# Replacements in a nanobody modelled against a bacterial UPF0758 domain-containing protein

Target, a bacterial UPF0758 domain-containing protein: MEKKNNHQSKRDSVTQPWHHPGGKLRETGAESLTDVELLSILISSGIKGKSAEKIAEEILAKFGSFKGIANQPLQKFLQIKGIGDVKIIRIAAAFEIARRIVGQVLKEYEK

Starting nanobody, numbered sequentially rather than by an antibody scheme: QVQLVESGGGLVQPGRSLRLSCAASGYDISNYAAAWYRQAPGKQRELVASITSYGKAFYADSVKGRFTISRDNGKNTVYLQMNSLKPEDTAVYYCNVLVREYWGQGTQVTVSS

Structure prediction before any mutation:
Amino acid sequence: MEKKNNHQSKRDSVTQPWHHPGGKLRETGAESLTDVELLSILISSGIKGKSAEKIAEEILAKFGSFKGIANQPLQKFLQIKGIGDVKIIRIAAAFEIARRIVGQVLKEYEK
Amino acid sequence: QVQLVESGGGLVQPGRSLRLSCAASGYDISNYAAAWYRQAPGKQRELVASITSYGKAFYADSVKGRFTISRDNGKNTVYLQMNSLKPEDTAVYYCNVLVREYWGQGTQVTVSS
């Protein structure tokens, strides 16, 4: 018998305002998420007084778009409170994956 | 149908002020970050100022201290107060809701003697 983690049950007692982006992705698919919601999943957790979604919104507001984020030196992210090395590394890894996918697609069009 | 309509541009002398407005319809922008971009002839569109849903503002270095972004969610509108205008500020100004790809048609700002 496997023991289940009941960490989720307290959140489920509060509808809509407590629905997190990971749950939204599972229920409705990734295409339904805003850029802030997608980025907040990569950020994973907030800090005291600032949720992951607020941190993600600040990143997108500061740099304008995912394209704007991709063009930034990683040190520029340290200016946002709540961003440390782990979150910066996750963002960098996700954007490198995206760069590689774009490269693969472009090679197909060169054929 | 979602629309963003920019207004308030014009021809002004250096050192003067303009206030741009971006009125949204068909979409409630109150829970989303908003931004102003500009594009001068022959240049790429650049981010000028942005504001989060809860009012935190960011500015490009070239406009910091001169421009102020604000929002009035009751009017579903975002503003850009542009003070101490310089010829380098000449551009078409566009508003954008950062989590959507909706853009307005732009409003021309020309700063010249």

All structures described here, and all gains, losses and neutral effects, were computational estimates rather than measurements.

## p.Leu98Pro

The p.Leu98Pro design was predicted to perform on par with the starting nanobody. Leu98, in CDR3, had rested against target Ala61, whereas proline only grazed target Asp35 and Gly64. Binder Ala33 also lost touch with target Glu57. The leucine contact therefore seemed dispensable, and the starting sequence remained the current lead.

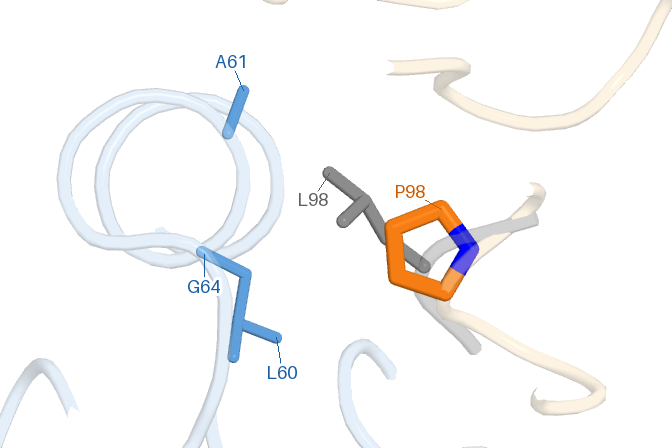
The p.Leu98Pro site, with the old side chain in gray, the new one in orange, and target Leu60, Ala61 and Gly64 in blue. These views use one predicted model apiece and draw its polar contacts as dashes; the text follows the consensus of the predictions, so the two can differ.

## p.Ser53Gly and p.Phe58Glu

When p.Ser53Gly and p.Phe58Glu were introduced, predicted binding was greatly weakened. Both sites lay in CDR2, where Ser53 had hydrogen-bonded to target Glu57 through its side chain and backbone, and Phe58 had covered target Glu58, Ala61 and Lys62. The design lost both a hydroxyl and a ring, and with no reliable binding mode their effects could not be separated.

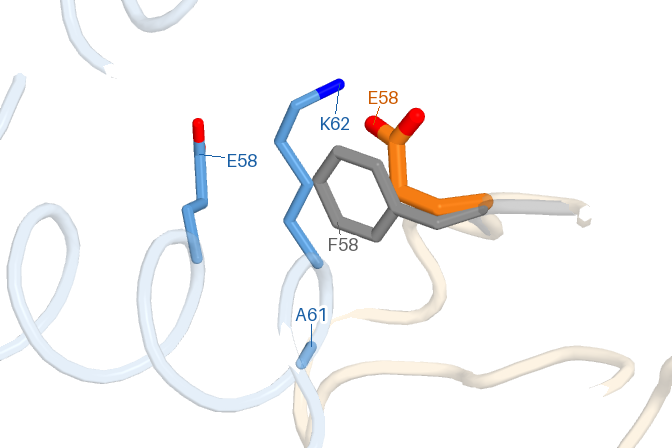
The p.Phe58Glu replacement laid onto the earlier pose, beside target Glu58, Ala61 and Lys62.

## p.Phe58Met

Under p.Phe58Met, computed affinity fell steeply. The complex could not be modelled with confidence, although methionine is also hydrophobic. A flexible chain was probably a poor substitute for the flat ring lying over target Ala61 and the neighbouring Glu58 and Lys62.

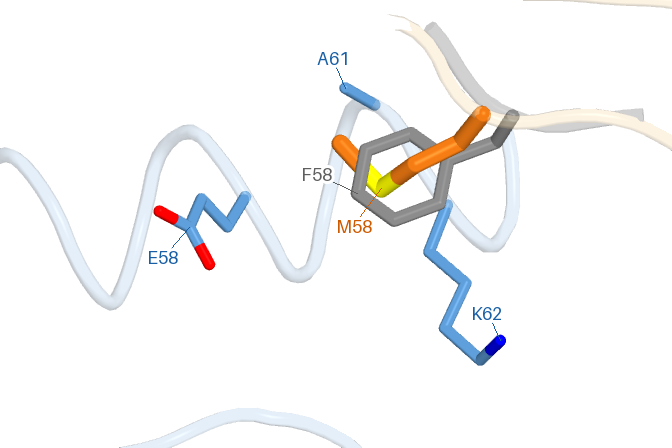
The p.Phe58Met replacement with target Glu58, Ala61 and Lys62.

## p.Tyr32Phe and p.Phe58Tyr

Following p.Tyr32Phe and p.Phe58Tyr, the modelled complex showed severely impaired binding. Its arrangement became uncertain. Tyr32, in CDR1, had only brushed target Thr34 and Glu57, so the hydroxyl added to the closely engaged Phe58 ring was the likelier cause, although neither replacement was tested alone.

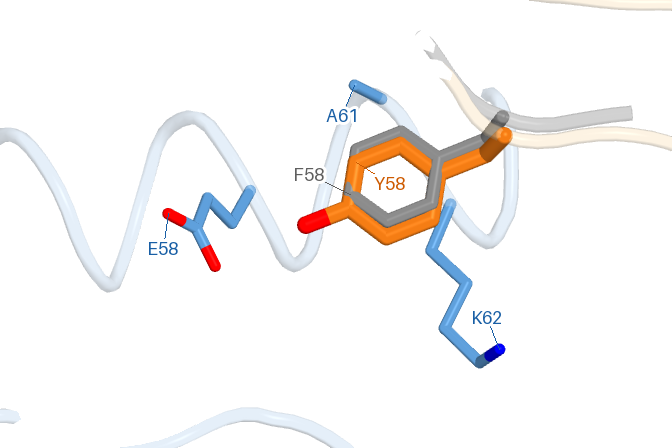
The p.Phe58Tyr replacement with target Glu58, Ala61 and Lys62.

## p.Thr52His and p.Ser53Asn

Put simply, p.Thr52His with p.Ser53Asn was predicted to make the nanobody hold the target far less tightly. Thr52 had sat against target Glu57 and Glu58, next to the hydrogen bonds from Ser53. No dependable pose emerged. Larger side chains may have crowded this close approach of CDR2 to the target helix.

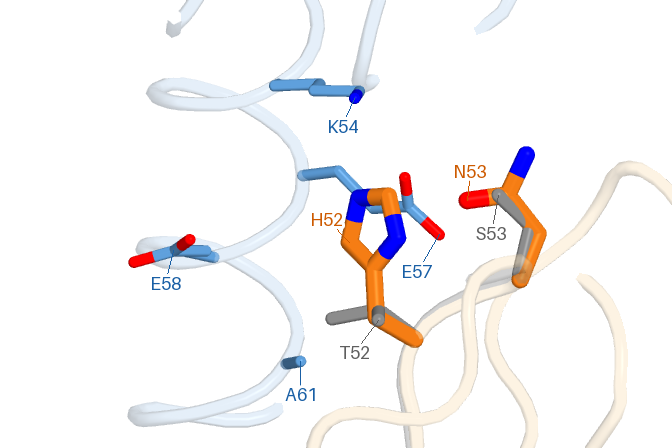
The p.Thr52His and p.Ser53Asn replacements laid onto the earlier pose, near target Lys54, Glu57, Glu58 and Ala61.

## p.Tyr54Leu and p.Phe58His

Relative to the current lead, the prediction for p.Tyr54Leu with p.Phe58His was far worse. Tyr54, in CDR2, had leaned on target Lys54 and Glu57 and hydrogen-bonded to target Glu58. Leucine has no side-chain donor, and histidine is smaller and more polar than phenylalanine. Either change could have accounted for the loss of a well-defined complex.

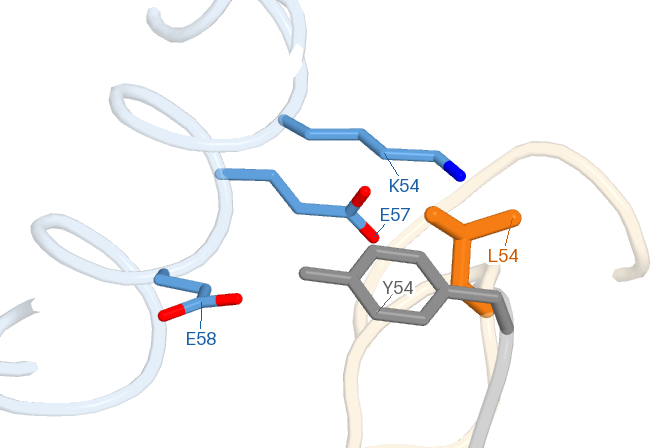
The p.Tyr54Leu replacement laid onto the earlier pose, beside target Lys54, Glu57 and Glu58.

## p.Lys56Arg and p.Phe58Ser

The design carrying p.Lys56Arg and p.Phe58Ser performed far worse than the current lead in the predictions. Lys56, in CDR2, had formed a salt bridge with target Glu58 while lying near the like-charged target Lys50. The new design could not be placed reliably. Arginine preserved the charge, so removal of the Phe58 ring was the more plausible explanation.

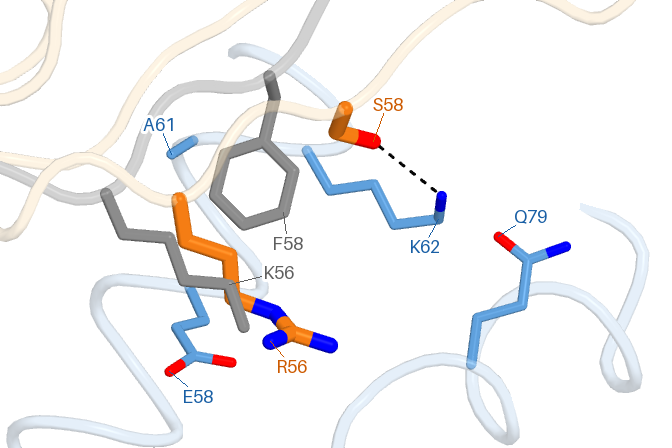
The p.Lys56Arg and p.Phe58Ser replacements with target Glu58, Ala61, Lys62 and Gln79.

## p.Phe58Glu

When p.Phe58Glu was introduced alone, modelled binding was greatly weakened. The pose was again unresolved, showing that this replacement was damaging even with Ser53 intact. A carboxylate probably suited neither the nonpolar target Ala61 nor the acidic target Glu58, despite the nearby target Lys62.

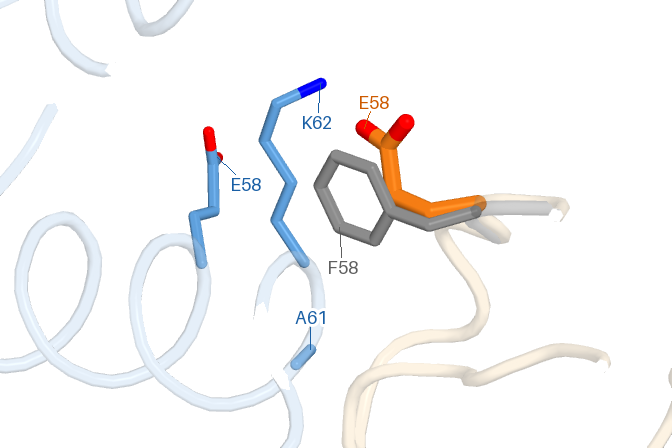
The p.Phe58Glu replacement laid onto the earlier pose, with target Glu58, Ala61 and Lys62.

## p.Leu98Asn

Under p.Leu98Asn, predicted affinity went up. Asparagine gave up the leucine contact with target Ala61 and only skimmed target Thr34. Its neighbours also changed partners: binder Val99 moved from target Thr34 to Leu60, and binder Arg100 reached target Ser65. The benefit thus appeared to come from a reseating of CDR3 that proline had not produced. This design became the current lead.

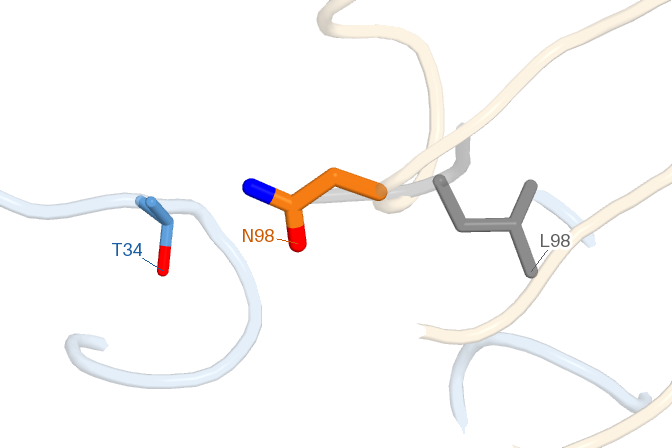
The p.Leu98Asn replacement near target Thr34, with the previous binder laid onto the new pose.

## p.Ser53Asp and p.Phe58Met

Following p.Ser53Asp and p.Phe58Met, the complex showed a large loss of predicted binding. No trustworthy placement was obtained. Aspartate would put a negative charge where Ser53 had bonded to target Glu57, but methionine at position 58 had already been damaging alone, so the cost of the aspartate remained unknown.

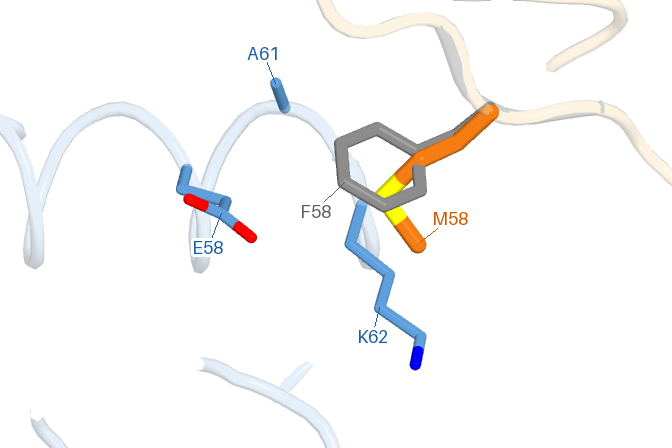
The p.Phe58Met replacement laid onto the earlier pose, beside target Glu58, Ala61 and Lys62.

## p.Asn98Asp and p.Arg100Tyr

Together, p.Asn98Asp and p.Arg100Tyr were expected to make the nanobody bind less tightly. Asp98 lost the light touch on target Thr34 and found no stable partner, Tyr100 met target Ser65 as arginine had, and the pose shifted. The pair made CDR3 more negative, which may have mattered near target Asp35, but the contacts did not establish a cause. The p.Leu98Asn design remained the current lead.

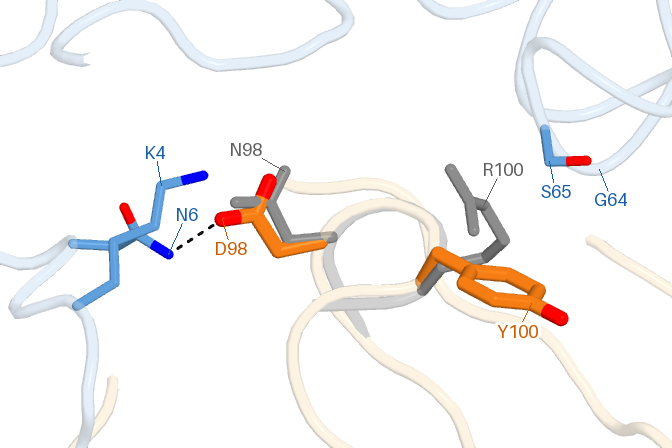
The p.Asn98Asp and p.Arg100Tyr replacements with target Lys4, Asn6, Gly64 and Ser65, the previous binder laid onto the new pose.

## p.Ser53Gly

Compared with the current lead, p.Ser53Gly alone gave a far worse prediction. The binding mode was no longer well defined. Glycine could in principle keep the backbone hydrogen bond to target Glu57, which suggested that the serine hydroxyl, or the greater backbone restraint of serine, was needed.

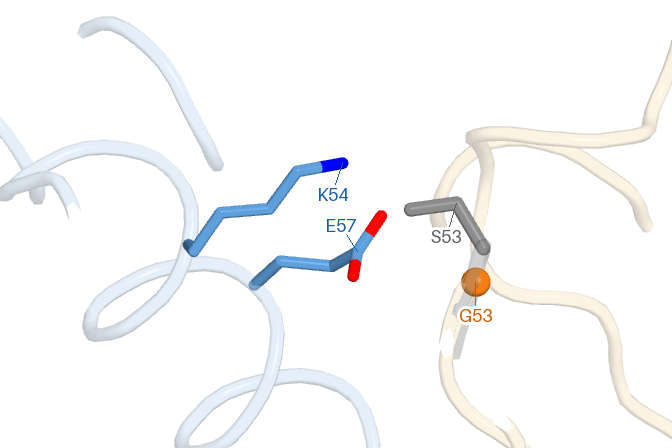
The p.Ser53Gly replacement with target Lys54 and Glu57.

## p.Ser53Glu and p.Tyr54Lys

Against the target, the design with p.Ser53Glu and p.Tyr54Lys was predicted to perform far worse than the current lead. It yielded no credible pose. In the previous arrangement, glutamate would have faced target Glu57, and lysine would have replaced a ring lying against target Lys54. Charge repulsion at either site, or the lost hydroxyl bonds to target Glu57 and Glu58, could have been responsible.

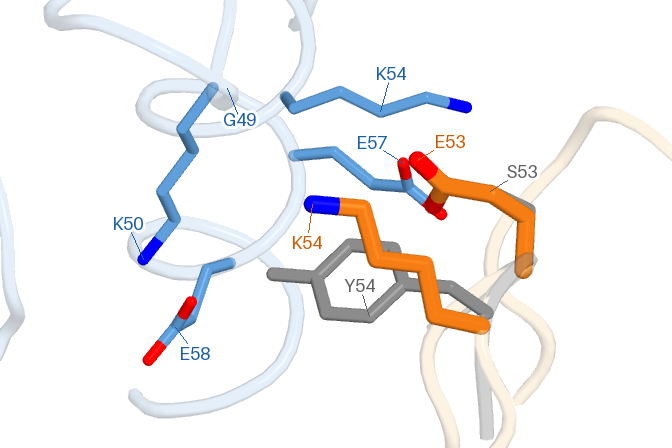
The p.Ser53Glu and p.Tyr54Lys replacements laid onto the earlier pose, near target Lys50, Lys54, Glu57 and Glu58.

## p.Tyr32Lys and p.Ala33Ile

When p.Tyr32Lys and p.Ala33Ile were introduced into CDR1, predicted binding improved. In the current lead, Ala33 had touched target Glu57 and hydrogen-bonded to it through the backbone. Ile33 lacked that bond but extended across target Glu57, Leu60 and Ala61, and binder Tyr54 gained packing against target Glu57 and Glu58. Lys32 made no lasting contact, whereas tyrosine had grazed target Glu57.

Better coverage of the nonpolar helix surface by isoleucine was a plausible explanation, although the pair was not separated. Both replacements were carried into the current lead.

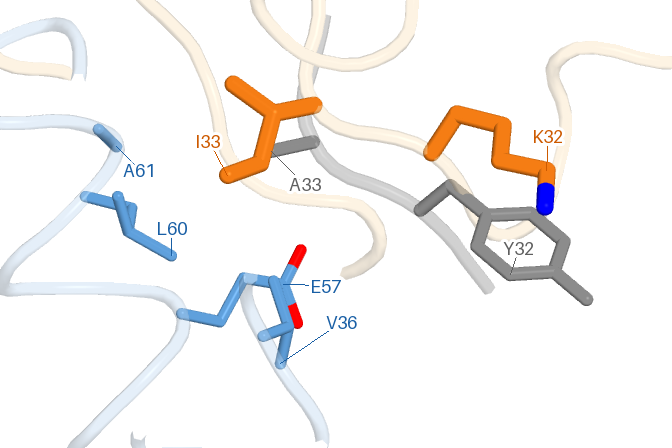
The p.Tyr32Lys and p.Ala33Ile replacements with target Val36, Glu57, Leu60 and Ala61.

## p.Lys56Tyr and p.Phe58Ile

Under p.Lys56Tyr and p.Phe58Ile, computed affinity dropped sharply. Tyr56 still lay against target Glu58 and removed the like-charge pairing with target Lys50, but could not form the salt bridge. Ile58 reached target Ala61 and Lys62 but no longer target Glu58. Both changes thus reduced engagement of that glutamate, possibly explaining the loss. Neither was retained.

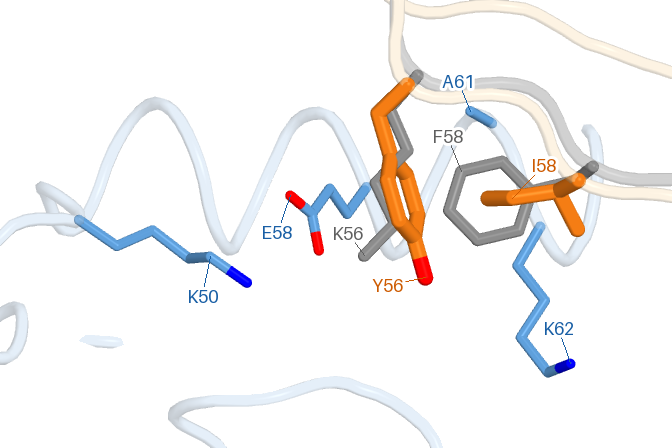
The p.Lys56Tyr and p.Phe58Ile replacements with target Lys50, Glu58, Ala61 and Lys62.

## p.Val99Leu and p.Arg100Gly

Following p.Val99Leu and p.Arg100Gly, the modelled complex showed improved binding. In the current lead, both CDR3 residues had rested against target Ser65. Leu99 instead met target Leu60, Gly100 made no persistent contact, and framework Leu47 gained a contact with target Phe63. Trading contacts with a polar serine for hydrophobic ones may have helped, though neither replacement could be credited alone. This design became the current lead.

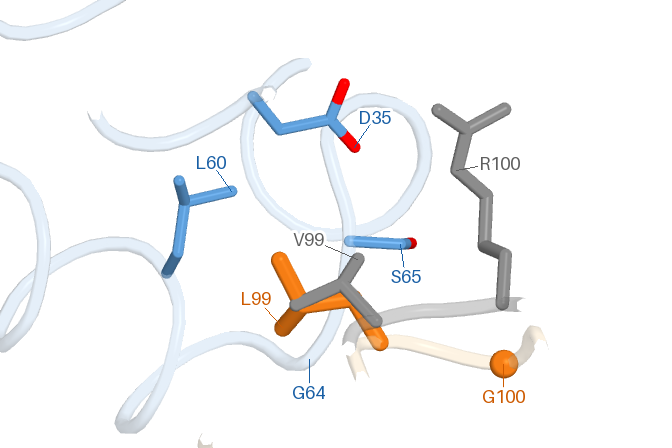
The p.Val99Leu and p.Arg100Gly replacements with target Asp35, Leu60, Gly64 and Ser65.

## p.Lys32Tyr and p.Leu99Tyr

In short, p.Lys32Tyr with p.Leu99Tyr was predicted to loosen the nanobody's hold considerably. Tyr32 regained its marginal contact with target Glu57, while Tyr99 left target Leu60 for Asp35 and Val36. Binder Lys56 formed its salt bridge with target Glu58 again, alongside the like-charge approach to target Lys50. Tyrosine at position 32 had been tolerated in earlier leads, so loss of the leucine–leucine contact was the likelier, but unproven, cause. The current lead was kept.

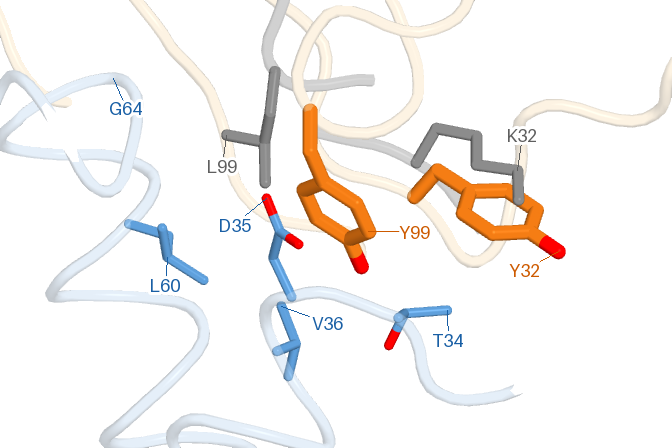
The p.Lys32Tyr and p.Leu99Tyr replacements with target Thr34, Asp35, Val36, Leu60 and Gly64.

## Best design and preferences of the target

The best design carried p.Tyr32Lys, p.Ala33Ile, p.Leu98Asn, p.Val99Leu and p.Arg100Gly. It was predicted to bind far better than the starting nanobody, with a confidently modelled interface.

Final sequence: QVQLVESGGGLVQPGRSLRLSCAASGYDISNKIAAWYRQAPGKQRELVASITSYGKAFYADSVKGRFTISRDNGKNTVYLQMNSLKPEDTAVYYCNVNLGEYWGQGTQVTVSS

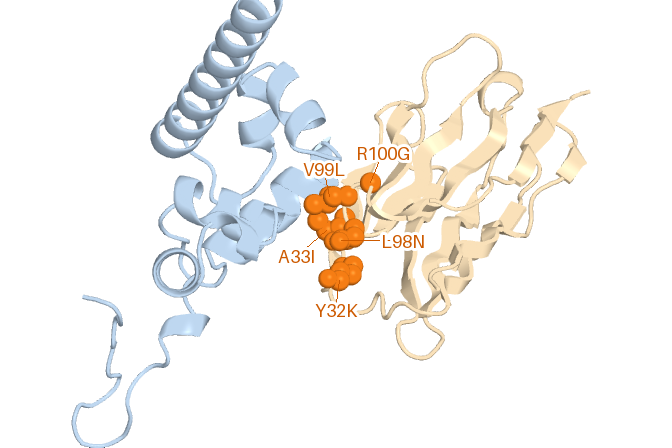
The whole final complex, with the target in pale blue, the binder in pale orange, and side chains differing from the start as orange spheres.

The predictions favored an intact CDR2 along the helical surface from target Lys54 to Lys62. The clearest needs were phenylalanine at binder position 58, covering target Glu58, Ala61 and Lys62, and serine at position 53, hydrogen-bonding to target Glu57. Single replacements supported both. Binder Ser50 bonded to the backbone of target Ala61, Thr52 lay against both glutamates, Tyr54 bonded to target Glu58 and the Lys54 backbone, and Lys56 touched target Glu58. These residues were never varied alone.

Around that core, the predictions favored aliphatic side chains on the target's nonpolar surface: Ile33 on target Leu60 and Ala61, Leu99 on target Leu60, and Leu47 on target Phe63. Neutral, polar asparagine was preferred at position 98, while Lys32 and Gly100 needed no steady contact.

The changes to avoid, according to the predictions, were any tested replacement of Phe58 or Ser53, including conservative ones. With less certainty, because they were tested only in pairs, the same applied to acidic residues facing the target's glutamates at position 53, aspartate at position 98, and a bulky aromatic at position 99 that abandoned target Leu60.